Side-chain edits in a minibinder against a bacterial SRPBCC family protein

The target is a bacterial protein of the SRPBCC family, and the sequence used here may represent a single domain of it. The binding site combines helices near the two ends of the chain with neighbouring loops and the C-terminal tail, presenting a mixture of hydrophobic and charged side chains. Every structure and outcome described here is a computational prediction, and none has been measured.

Target sequence: MAQVVNTIQINGSLEAIFDLVTTTRFWPQWRPATTGVGGVTERPMLPGDKIRERAVIGGKTYEGNWTVVDHTRPARVVLLMESGRIKISYSFQVSGSTTEFKRELEFHPEDFGAADPAALEKFMHAQSEQALQKLKALVEAILQAETRLEIGD

The starting design is a helical minibinder of 83 residues: MTKAELKRLLRRFAKNAEKGPEIFEWFVKNYKIKTPAERLIVIYIFQFRLARATARNPGYPRPDFEKAAKALRAAEEALKKKR

Co-folded model of the target and the binder:
Amino acid sequence: MAQVVNTIQINGSLEAIFDLVTTTRFWPQWRPATTGVGGVTERPMLPGDKIRERAVIGGKTYEGNWTVVDHTRPARVVLLMESGRIKISYSFQVSGSTTEFKRELEFHPEDFGAADPAALEKFMHAQSEQALQKLKALVEAILQAETRLEIGD
Amino acid sequence: MTKAELKRLLRRFAKNAEKGPEIFEWFVKNYKIKTPAERLIVIYIFQFRLARATARNPGYPRPDFEKAAKALRAAEEALKKKR
Repeated sequence: MAQVVNTIQINGSLEAIFDLVTTTRFWPQWRPATTGVGGVTERPMLPGDKIRERAVIGGKTYEGNWTVVDHTRPARVVLLMESGRIKISYSFQVSGSTTEFKRELEFHPEDFGAADPAALEKFMHAQSEQALQKLKALVEAILQAETRLEIGD
Repeated sequence: MTKAELKRLLRRFAKNAEKGPEIFEWFVKNYKIKTPAERLIVIYIFQFRLARATARNPGYPRPDFEKAAKALRAAEEALKKKR
């Protein structure tokens, strides 16, 4: 089992960021590997929700089914792959005037056919960092546009 | 429609979800949102508001929410093809 952990500061409220992160219709917009989503896609996640995901990792296509197995809005959500071998944890914490978003990914390198497990871990960590940067850009673009257009709360 | 009326409809988006596509088209016209990238962000705003309104009614199957979500998704796909 391997784990990668990434964090980022995002200008936005805990509730807004939680709701956007857990609305899987947006996943292809910020998660680089995600090419498609199904199941519960059009609202924030609730306990027990099922999400289908298509992803491309290292040039190979993967399909997965996620279940929401831990959920405390707006602080935390945990997704477990149907196989039981991949777990994603999202955590949200106030950090001064911003939100600290943390993504933890637990996986088994042998499941990906990796010749070099350490290289796969490094790749997964870099991919997660890219995802967090894209998430920050997406969230801040939405919230700033709401403010500029005078339609935000 | 006036800007004040638009803001009231947006604050009550869940109660007017079936009008989401009309509100979107009126919004982009009256706020002079012309580029595909800017229009895409506005679509994301409306999708996000609809998603949050749906969460406030988690066990309630609302045809107007489903119709609005479908229309917004179609608009999003149309904009992405025009890139």

The binder's third helix lies across the site. Its Tyr44 rests against target Phe26, Gln29, Leu138 and Ile142, and its Phe48 against target Ala16, Asp19, Leu20 and Phe26. Salt bridges surround these contacts, while the first two helices meet the target's tail. Each round edits the current lead, initially this design, and is judged against it.

The first round combines Ile41Arg and Arg49Glu, and the predicted verdict is essentially unchanged binding. Both positions lie in the third helix. Binder residue 41 moves from target Ala141 to Ala145, bringing its new positive charge near target Arg148. Glu49 forfeits a salt bridge to target Glu146 and a hydrogen bond to the backbone of target Ile151, leaving acid beside acid. New contacts between the binder's N-terminus and the target's tail may offset this unfavourable chemistry. Neither edit is kept.

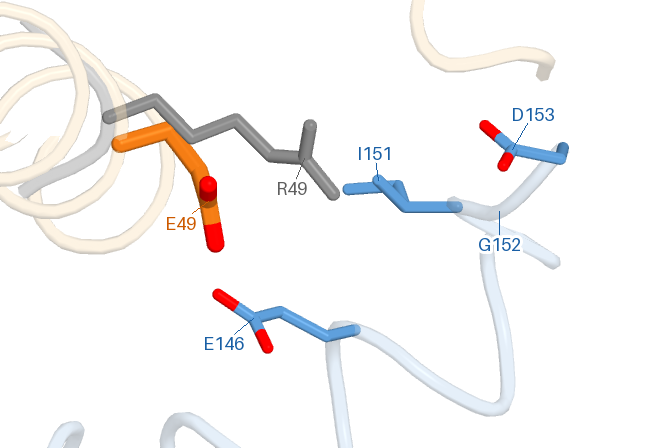
Arg49Glu beside target Glu146, Ile151, Gly152 and Asp153, with the old side chain in gray, the new one in orange and target residues in blue. These views use one predicted model apiece and draw its polar contacts as dashes; the text goes by what most predictions agree on, which may be fewer bonds.

In simulations of the complex, the next variant, Ala69Lys, is predicted to bind about as favourably as the current lead. The alanine, in the fourth helix, only grazes target Glu42, whereas the longer lysine lies against it. Although the charges are complementary, no salt bridge appears, which may explain the lack of gain. Alanine stays.

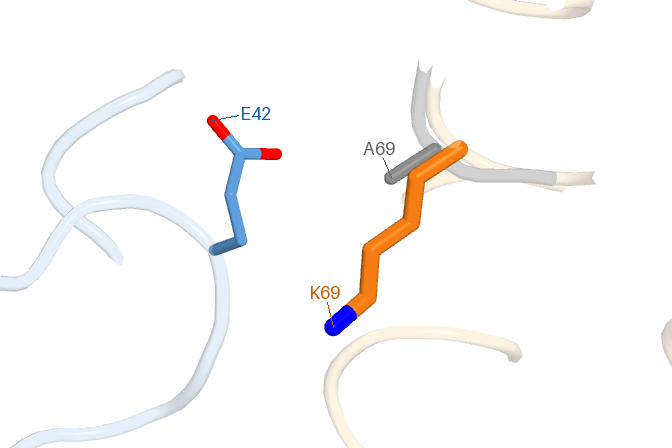
Ala69Lys with target Glu42.

The model suggests that Ala51Gly with Glu76Ala leaves affinity far lower than before. No reliable binding arrangement emerges. Binder Ala51, in the third helix, had sat lightly against target Thr23, Glu42, Arg43 and Pro44, and binder Glu76, in the fourth, had formed a salt bridge with target Arg25. Glycine tends to weaken helices and alanine cannot pair with arginine, so either edit could be responsible. Both are discarded.

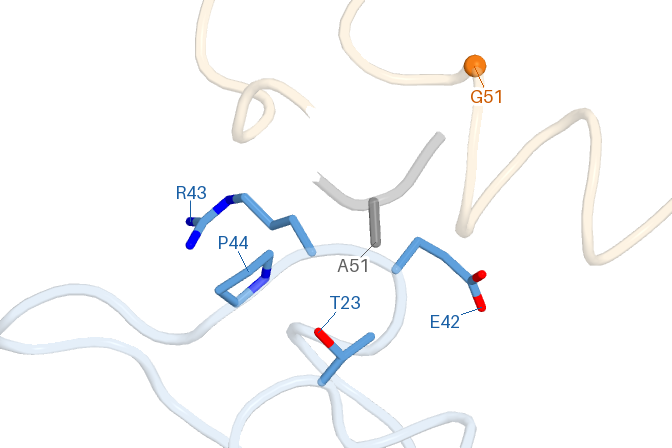
Ala51Gly near target Thr23, Glu42, Arg43 and Pro44, with the variant laid onto the earlier design's pose.

The binder carrying Glu76Trp alone is predicted to fall far short of the current lead. Tryptophan gives up the salt bridge to target Arg25 and finds no lasting contact in exchange. Binder Gln47 also loses its hydrogen bond to that arginine, and binder Phe27 leaves the target's tail. A small acid seems to suit this charged edge better than a bulky ring, and Glu76 is retained.

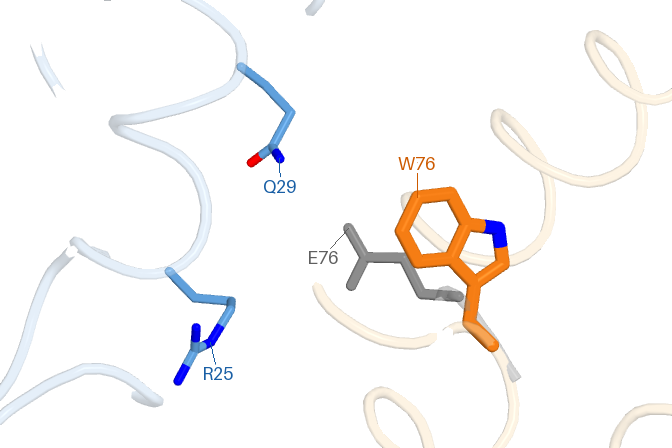
Glu76Trp with target Arg25 and Gln29.

Against the current lead, Arg52Ser likely loses on predicted binding by a wide margin. The original arginine reaches from the third helix to lie against target Asp19 and form a salt bridge, despite the like charge of target Arg73 nearby. With serine, the complex cannot be placed with confidence. The position appears to need a long, positive side chain that can reach the target's acids, so arginine remains.

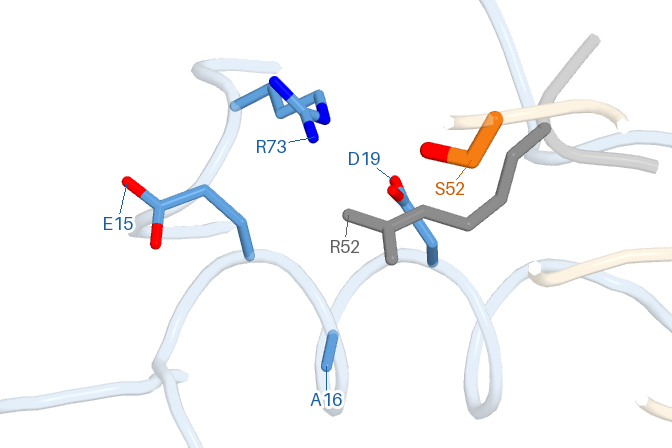
Arg52Ser near target Glu15, Ala16, Asp19 and Arg73, with the variant laid onto the earlier design's pose.

Together, Ala51Ser, Thr54Tyr and Pro58Glu yield a binder expected to grip the target more firmly than the current lead. Serine turns the light contact at binder position 51 into a hydrogen bond with target Thr23. Tyr54, a turn further along, lies against target Arg43 as threonine did, but offers a broader face. In the following loop, Glu58 gives up proline's marginal contact with target Leu46. Binder Gln47 meanwhile trades its hydrogen bond to target Arg25 for contact with target Phe26. The serine's bond is a plausible contributor, though no edit is isolated, and all three enter the new lead.

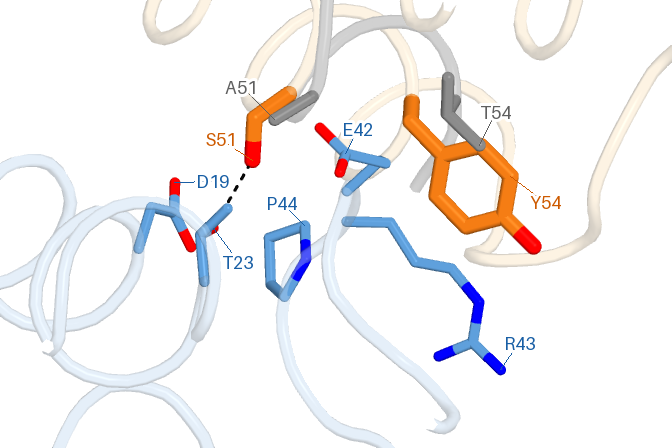
Ala51Ser and Thr54Tyr with target Asp19, Thr23, Glu42, Arg43 and Pro44.

For Ile45Leu, the computed verdict is improved binding. Isoleucine at this third-helix position touches target Ala145 and Glu146. Leucine keeps both and also reaches target Ile142, while binder Leu6 gains contact with target Ile151. Leucine branches further from the backbone and is generally more comfortable in a helix, so it probably fits this hydrophobic surface better without adding bulk. The edit is carried forward.

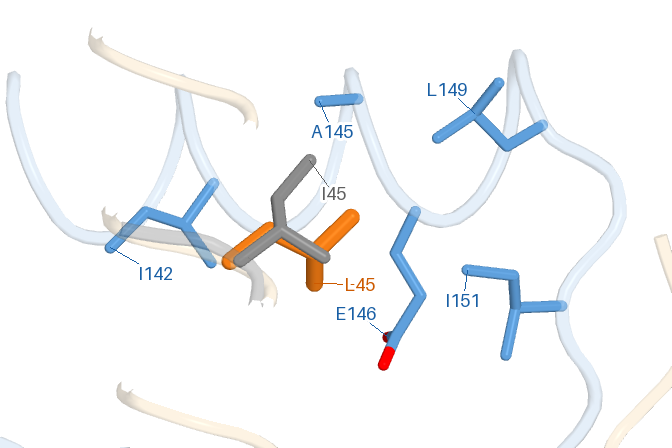
Ile45Leu with target Ile142, Ala145, Glu146, Leu149 and Ile151.

In simulations, the variant with Tyr31Leu and Leu72Asn is expected to bind far less favourably than the current lead. In the second helix, Tyr31 had only brushed target Leu149; leucine settles against it and makes a backbone hydrogen bond to target Arg148. Binder position 72, in the fourth helix, has no persistent target contact in either form. However, binder Met1 and Lys3 lose their hold on target Leu149, Ile151 and Asp153. The pair is dropped.

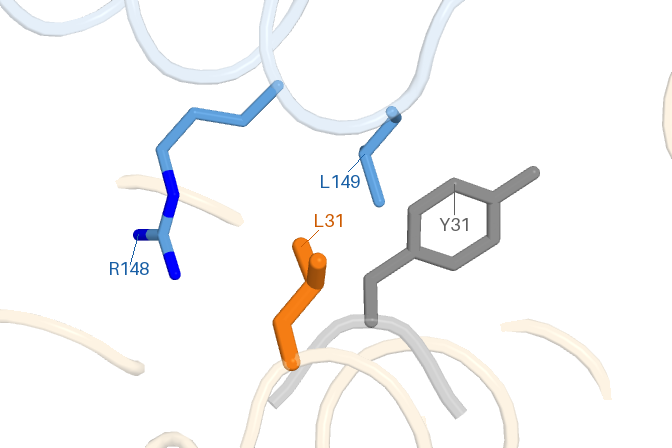
Tyr31Leu with target Arg148 and Leu149, with the old binder laid onto the new pose.

The model suggests that Leu72Asn by itself leaves affinity far below that of the current lead. Asparagine now hydrogen-bonds to target Arg25, yet the same N-terminal contacts disappear, despite some new ones along the tail. Since the leucine made no stable target contact, it may instead support the binder's helical bundle, a role that suits a polar asparagine poorly. This edit could account for the previous loss, leaving the effect of Tyr31Leu unresolved. Leu72 stays.

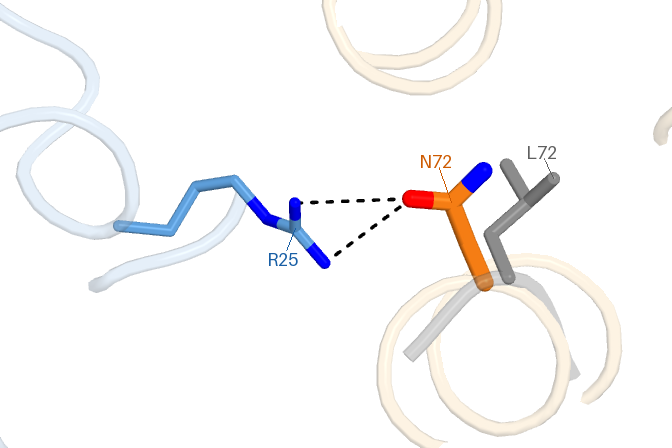
Leu72Asn with target Arg25.

The binder carrying Tyr54Trp and Arg73Tyr roughly matches the current lead in predicted binding. Trp54 keeps the contact with target Arg43 and extends to target Glu42. In the fourth helix, binder Arg73 had paired with target Glu42 while sitting near the like charge of target Arg25; tyrosine removes both interactions and rests against Arg25. The salt bridge from binder Glu76 also disappears, so that bridge is not indispensable in every setting. Gains and losses may cancel, and the lead is unchanged.

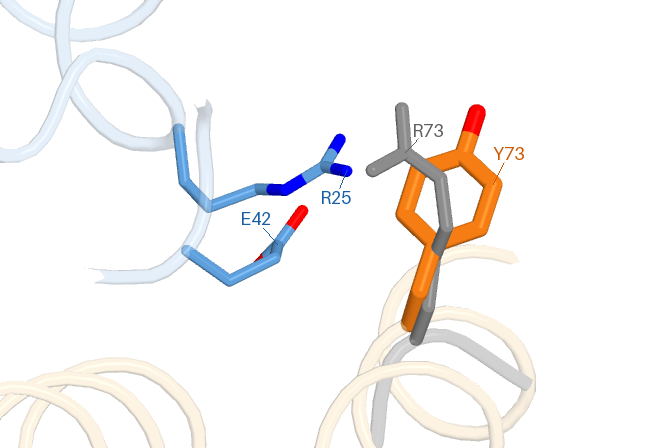
Arg73Tyr with target Arg25 and Glu42.

Compared with the current lead, Val28Phe likely loses on computed binding. Neither side chain at this second-helix position engages the target consistently. Binder Tyr31 and Lys32 gain contacts with target Leu149 and Arg148, respectively, while binder Leu6 loses target Ile151. The larger ring may disturb the binder's own packing, but the contacts do not settle the cause. Valine is kept.

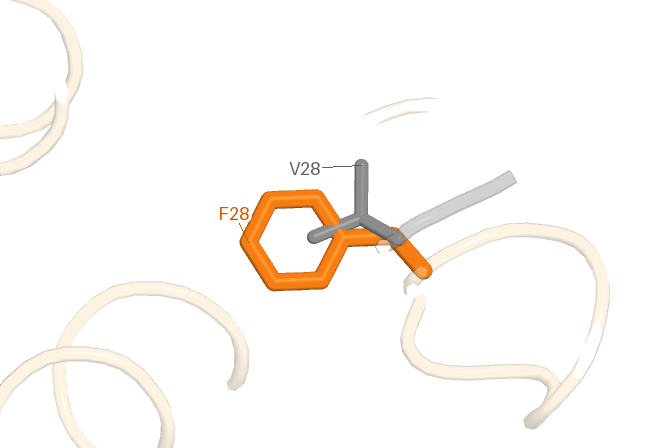
Val28Phe, with no target residue close enough to be drawn.

Combining Phe48Tyr, Tyr54His and Arg73Glu yields a binder predicted to grip far less firmly than the current lead. No dependable complex is obtained. Binder Phe48 had occupied the patch formed by target Ala16, Asp19, Leu20, Phe26 and Ile142, and binder Tyr54 had lain against target Arg43. Reversing the charge at binder position 73 would put an acid by its former partner, target Glu42. That repulsion is one possible cause, but the edits cannot be separated, and none is adopted.

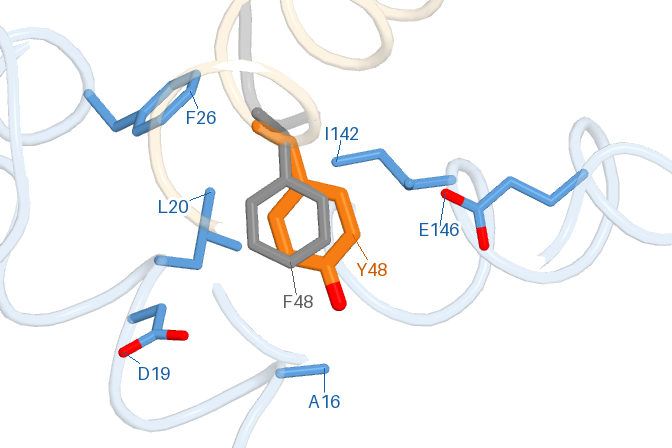
Phe48Tyr with target Ala16, Asp19, Leu20, Phe26, Ile142 and Glu146.

The predicted verdict on Phe48Tyr paired with Ala68Ile is improved binding. Tyr48 keeps target Ala16, Leu20 and Ile142, leaves Asp19 and Phe26, and gains Leu143. Binder Arg52 switches from target Asp19 to Asp153, away from target Arg73, and binder Gln47 hydrogen-bonds to the backbone of target Glu42. Position 68, in the binder's fourth helix, makes no regular target contact before or after, although isoleucine could act through the fold. Neither edit can claim the gain alone, but tyrosine at 48 is evidently acceptable in this setting. Both join the lead.

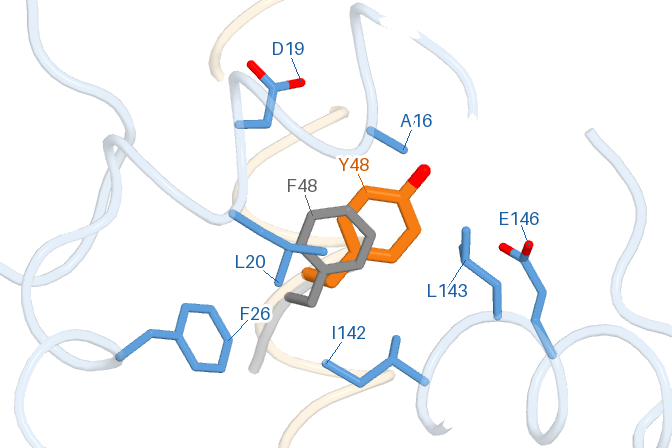
Phe48Tyr with target Ala16, Asp19, Leu20, Phe26, Ile142, Leu143 and Glu146.

In simulations, the variant bearing Lys3Tyr and Arg73Asn is predicted to bind less favourably than the current lead. In the first helix, Tyr3 still touches target Asp153 but lacks lysine's hydrogen bond to its backbone. Binder Asn73 exchanges the salt bridge with target Glu42 for a hydrogen bond to target Arg25, and the bond from binder Gln47 to the Glu42 backbone is lost. Removing positive charges near target acids may contribute, though binder Arg73 was replaced earlier without a net cost. Both edits are set aside.

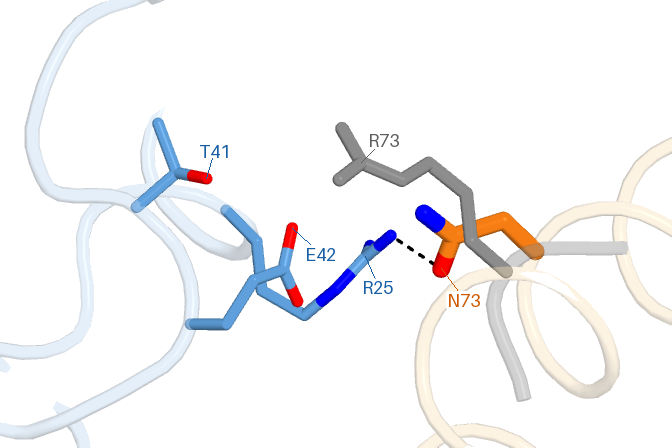
Arg73Asn with target Arg25, Thr41 and Glu42.

The model suggests that Gln47Thr, Tyr54His and Lys81Arg together leave affinity far lower than before. The binder's placement becomes uncertain. Its Gln47 had touched target Arg25 and Phe26 while bonding to the Glu42 backbone, a span that threonine is probably too short to cover. Its Tyr54 had hydrogen-bonded to target Arg43 and covered Pro44, whereas its Lys81, at the end of the fourth helix, had no stable target partner. The third-helix edits are the likelier causes, and the lead stands.

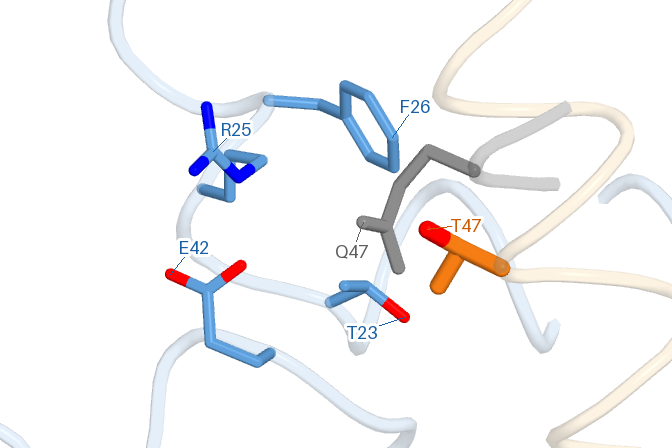
Gln47Thr with target Thr23, Arg25, Phe26 and Glu42.

The binder carrying Gln47Phe, Ala55Tyr and Glu76Met is expected to underperform the current lead by a large margin. Again, no trustworthy arrangement is found. Phenylalanine cannot supply the side-chain hydrogen bond of binder Gln47, tyrosine may crowd the spot where binder Ala55 meets target Arg73, and methionine cannot form a salt bridge with target Arg25. Any of these could matter, and none is retained.

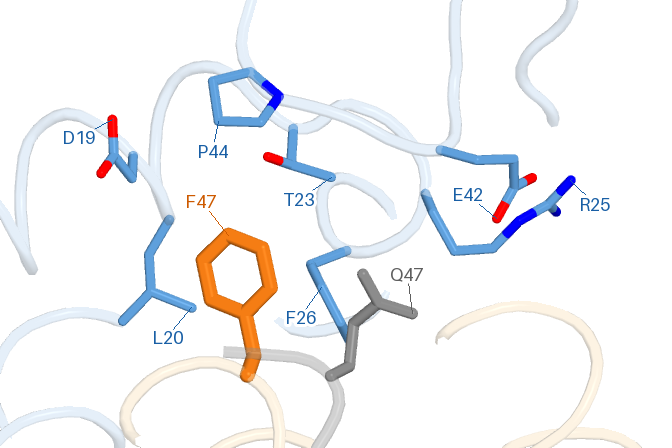
Gln47Phe with target Asp19, Leu20, Thr23, Arg25, Phe26, Glu42 and Pro44.

Against the current lead, Lys15Glu likely loses heavily on modelled binding. This first-helix position has no sustained target contact with either residue. Even so, contacts shift elsewhere: among the losses, binder Ile41 leaves target Ile142, Tyr48 leaves target Leu143, and Gln47 releases the target Glu42 backbone. Charge reversal may unsettle the binder or weaken its attraction to an acid-rich site, but no direct contact explains the result. Lysine remains.

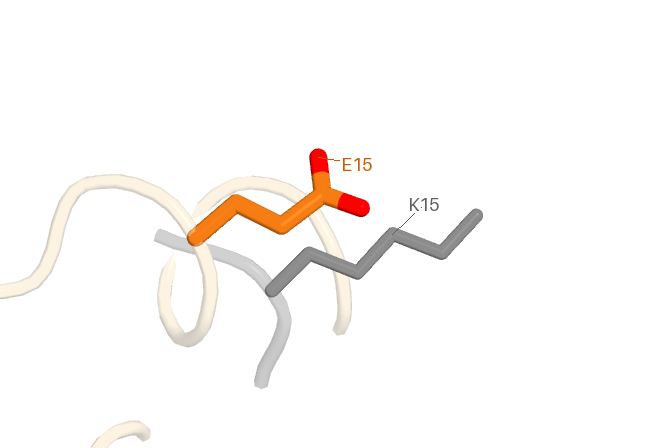
The binder's Lys15Glu edit, with no target residue near enough to be drawn.

Lys3Tyr with Tyr54His yields a binder predicted to hold the target far less firmly than the current lead. The binder shifts on the target, and its Tyr3 loses the contact that lysine made with target Asp153. Its His54 still touches target Arg43, but without tyrosine's hydrogen bond or the contact with target Pro44. Weakening both ends of the interface may permit the shift. Each edit has fared poorly in every combination tried, although neither is tested alone, and neither is kept.

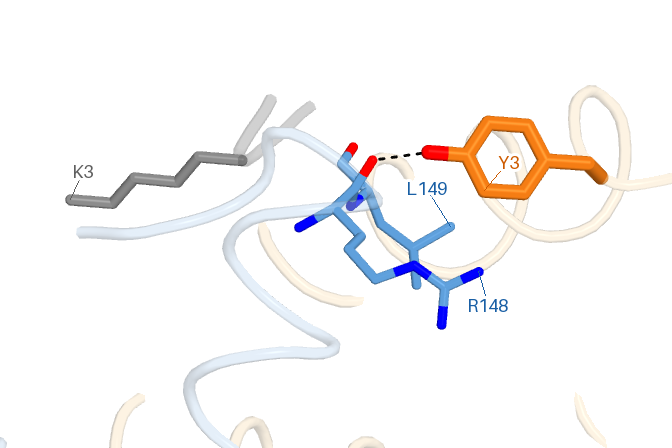
Lys3Tyr with target Arg148 and Leu149, with the old binder laid onto the new pose.

The best design overall therefore carries Ile45Leu, Phe48Tyr, Ala51Ser, Thr54Tyr, Pro58Glu and Ala68Ile. It is predicted to bind far better than the starting design, through a confidently modelled interface.

Final sequence: MTKAELKRLLRRFAKNAEKGPEIFEWFVKNYKIKTPAERLIVIYLFQYRLSRAYARNEGYPRPDFEKIAKALRAAEEALKKKR

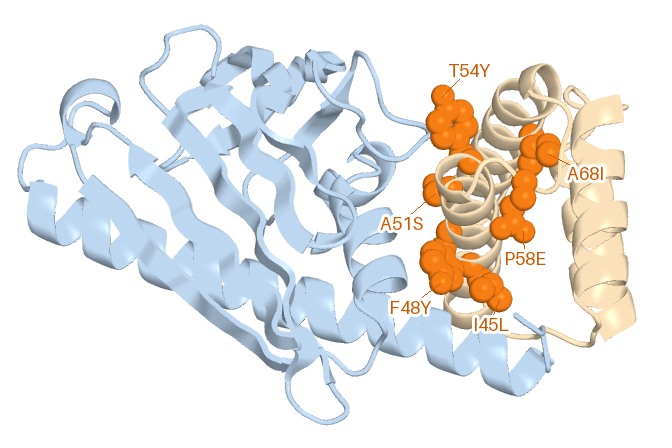
The whole final complex, with the target in pale blue, the binder in pale orange and the side chains that differ from the start as orange spheres.

For this target, the predictions favour a binder whose third helix presents hydrophobic and aromatic side chains at its centre: Ile41, Tyr44, Leu45 and Tyr48, gathered around target Ile142. Of these, only leucine at 45 is supported by a single edit. Beside them, the favoured design uses Gln47 to reach the target Glu42 backbone, a small hydroxyl at 51 for target Thr23, and a large aromatic at 54 against target Arg43. Around the edge, the predictions favour binder Arg52 within reach of target Asp19 or Asp153, binder Glu76 facing target Arg25, and an N-terminus whose Met1, Lys3 and Leu6 hold the target's tail. Binder positions 49, 69 and 73 appear more tolerant, though 49 and 73 change only alongside other edits.

The predictions disfavour serine at binder position 52 and tryptophan at 76 and, on evidence from combinations only, glycine at 51, histidine at 54, tyrosine at 3 and replacement of Gln47. They also favour keeping binder Lys15, Val28 and Leu72, where the edits tried reduce predicted binding even though the original side chains make no lasting contact with the target.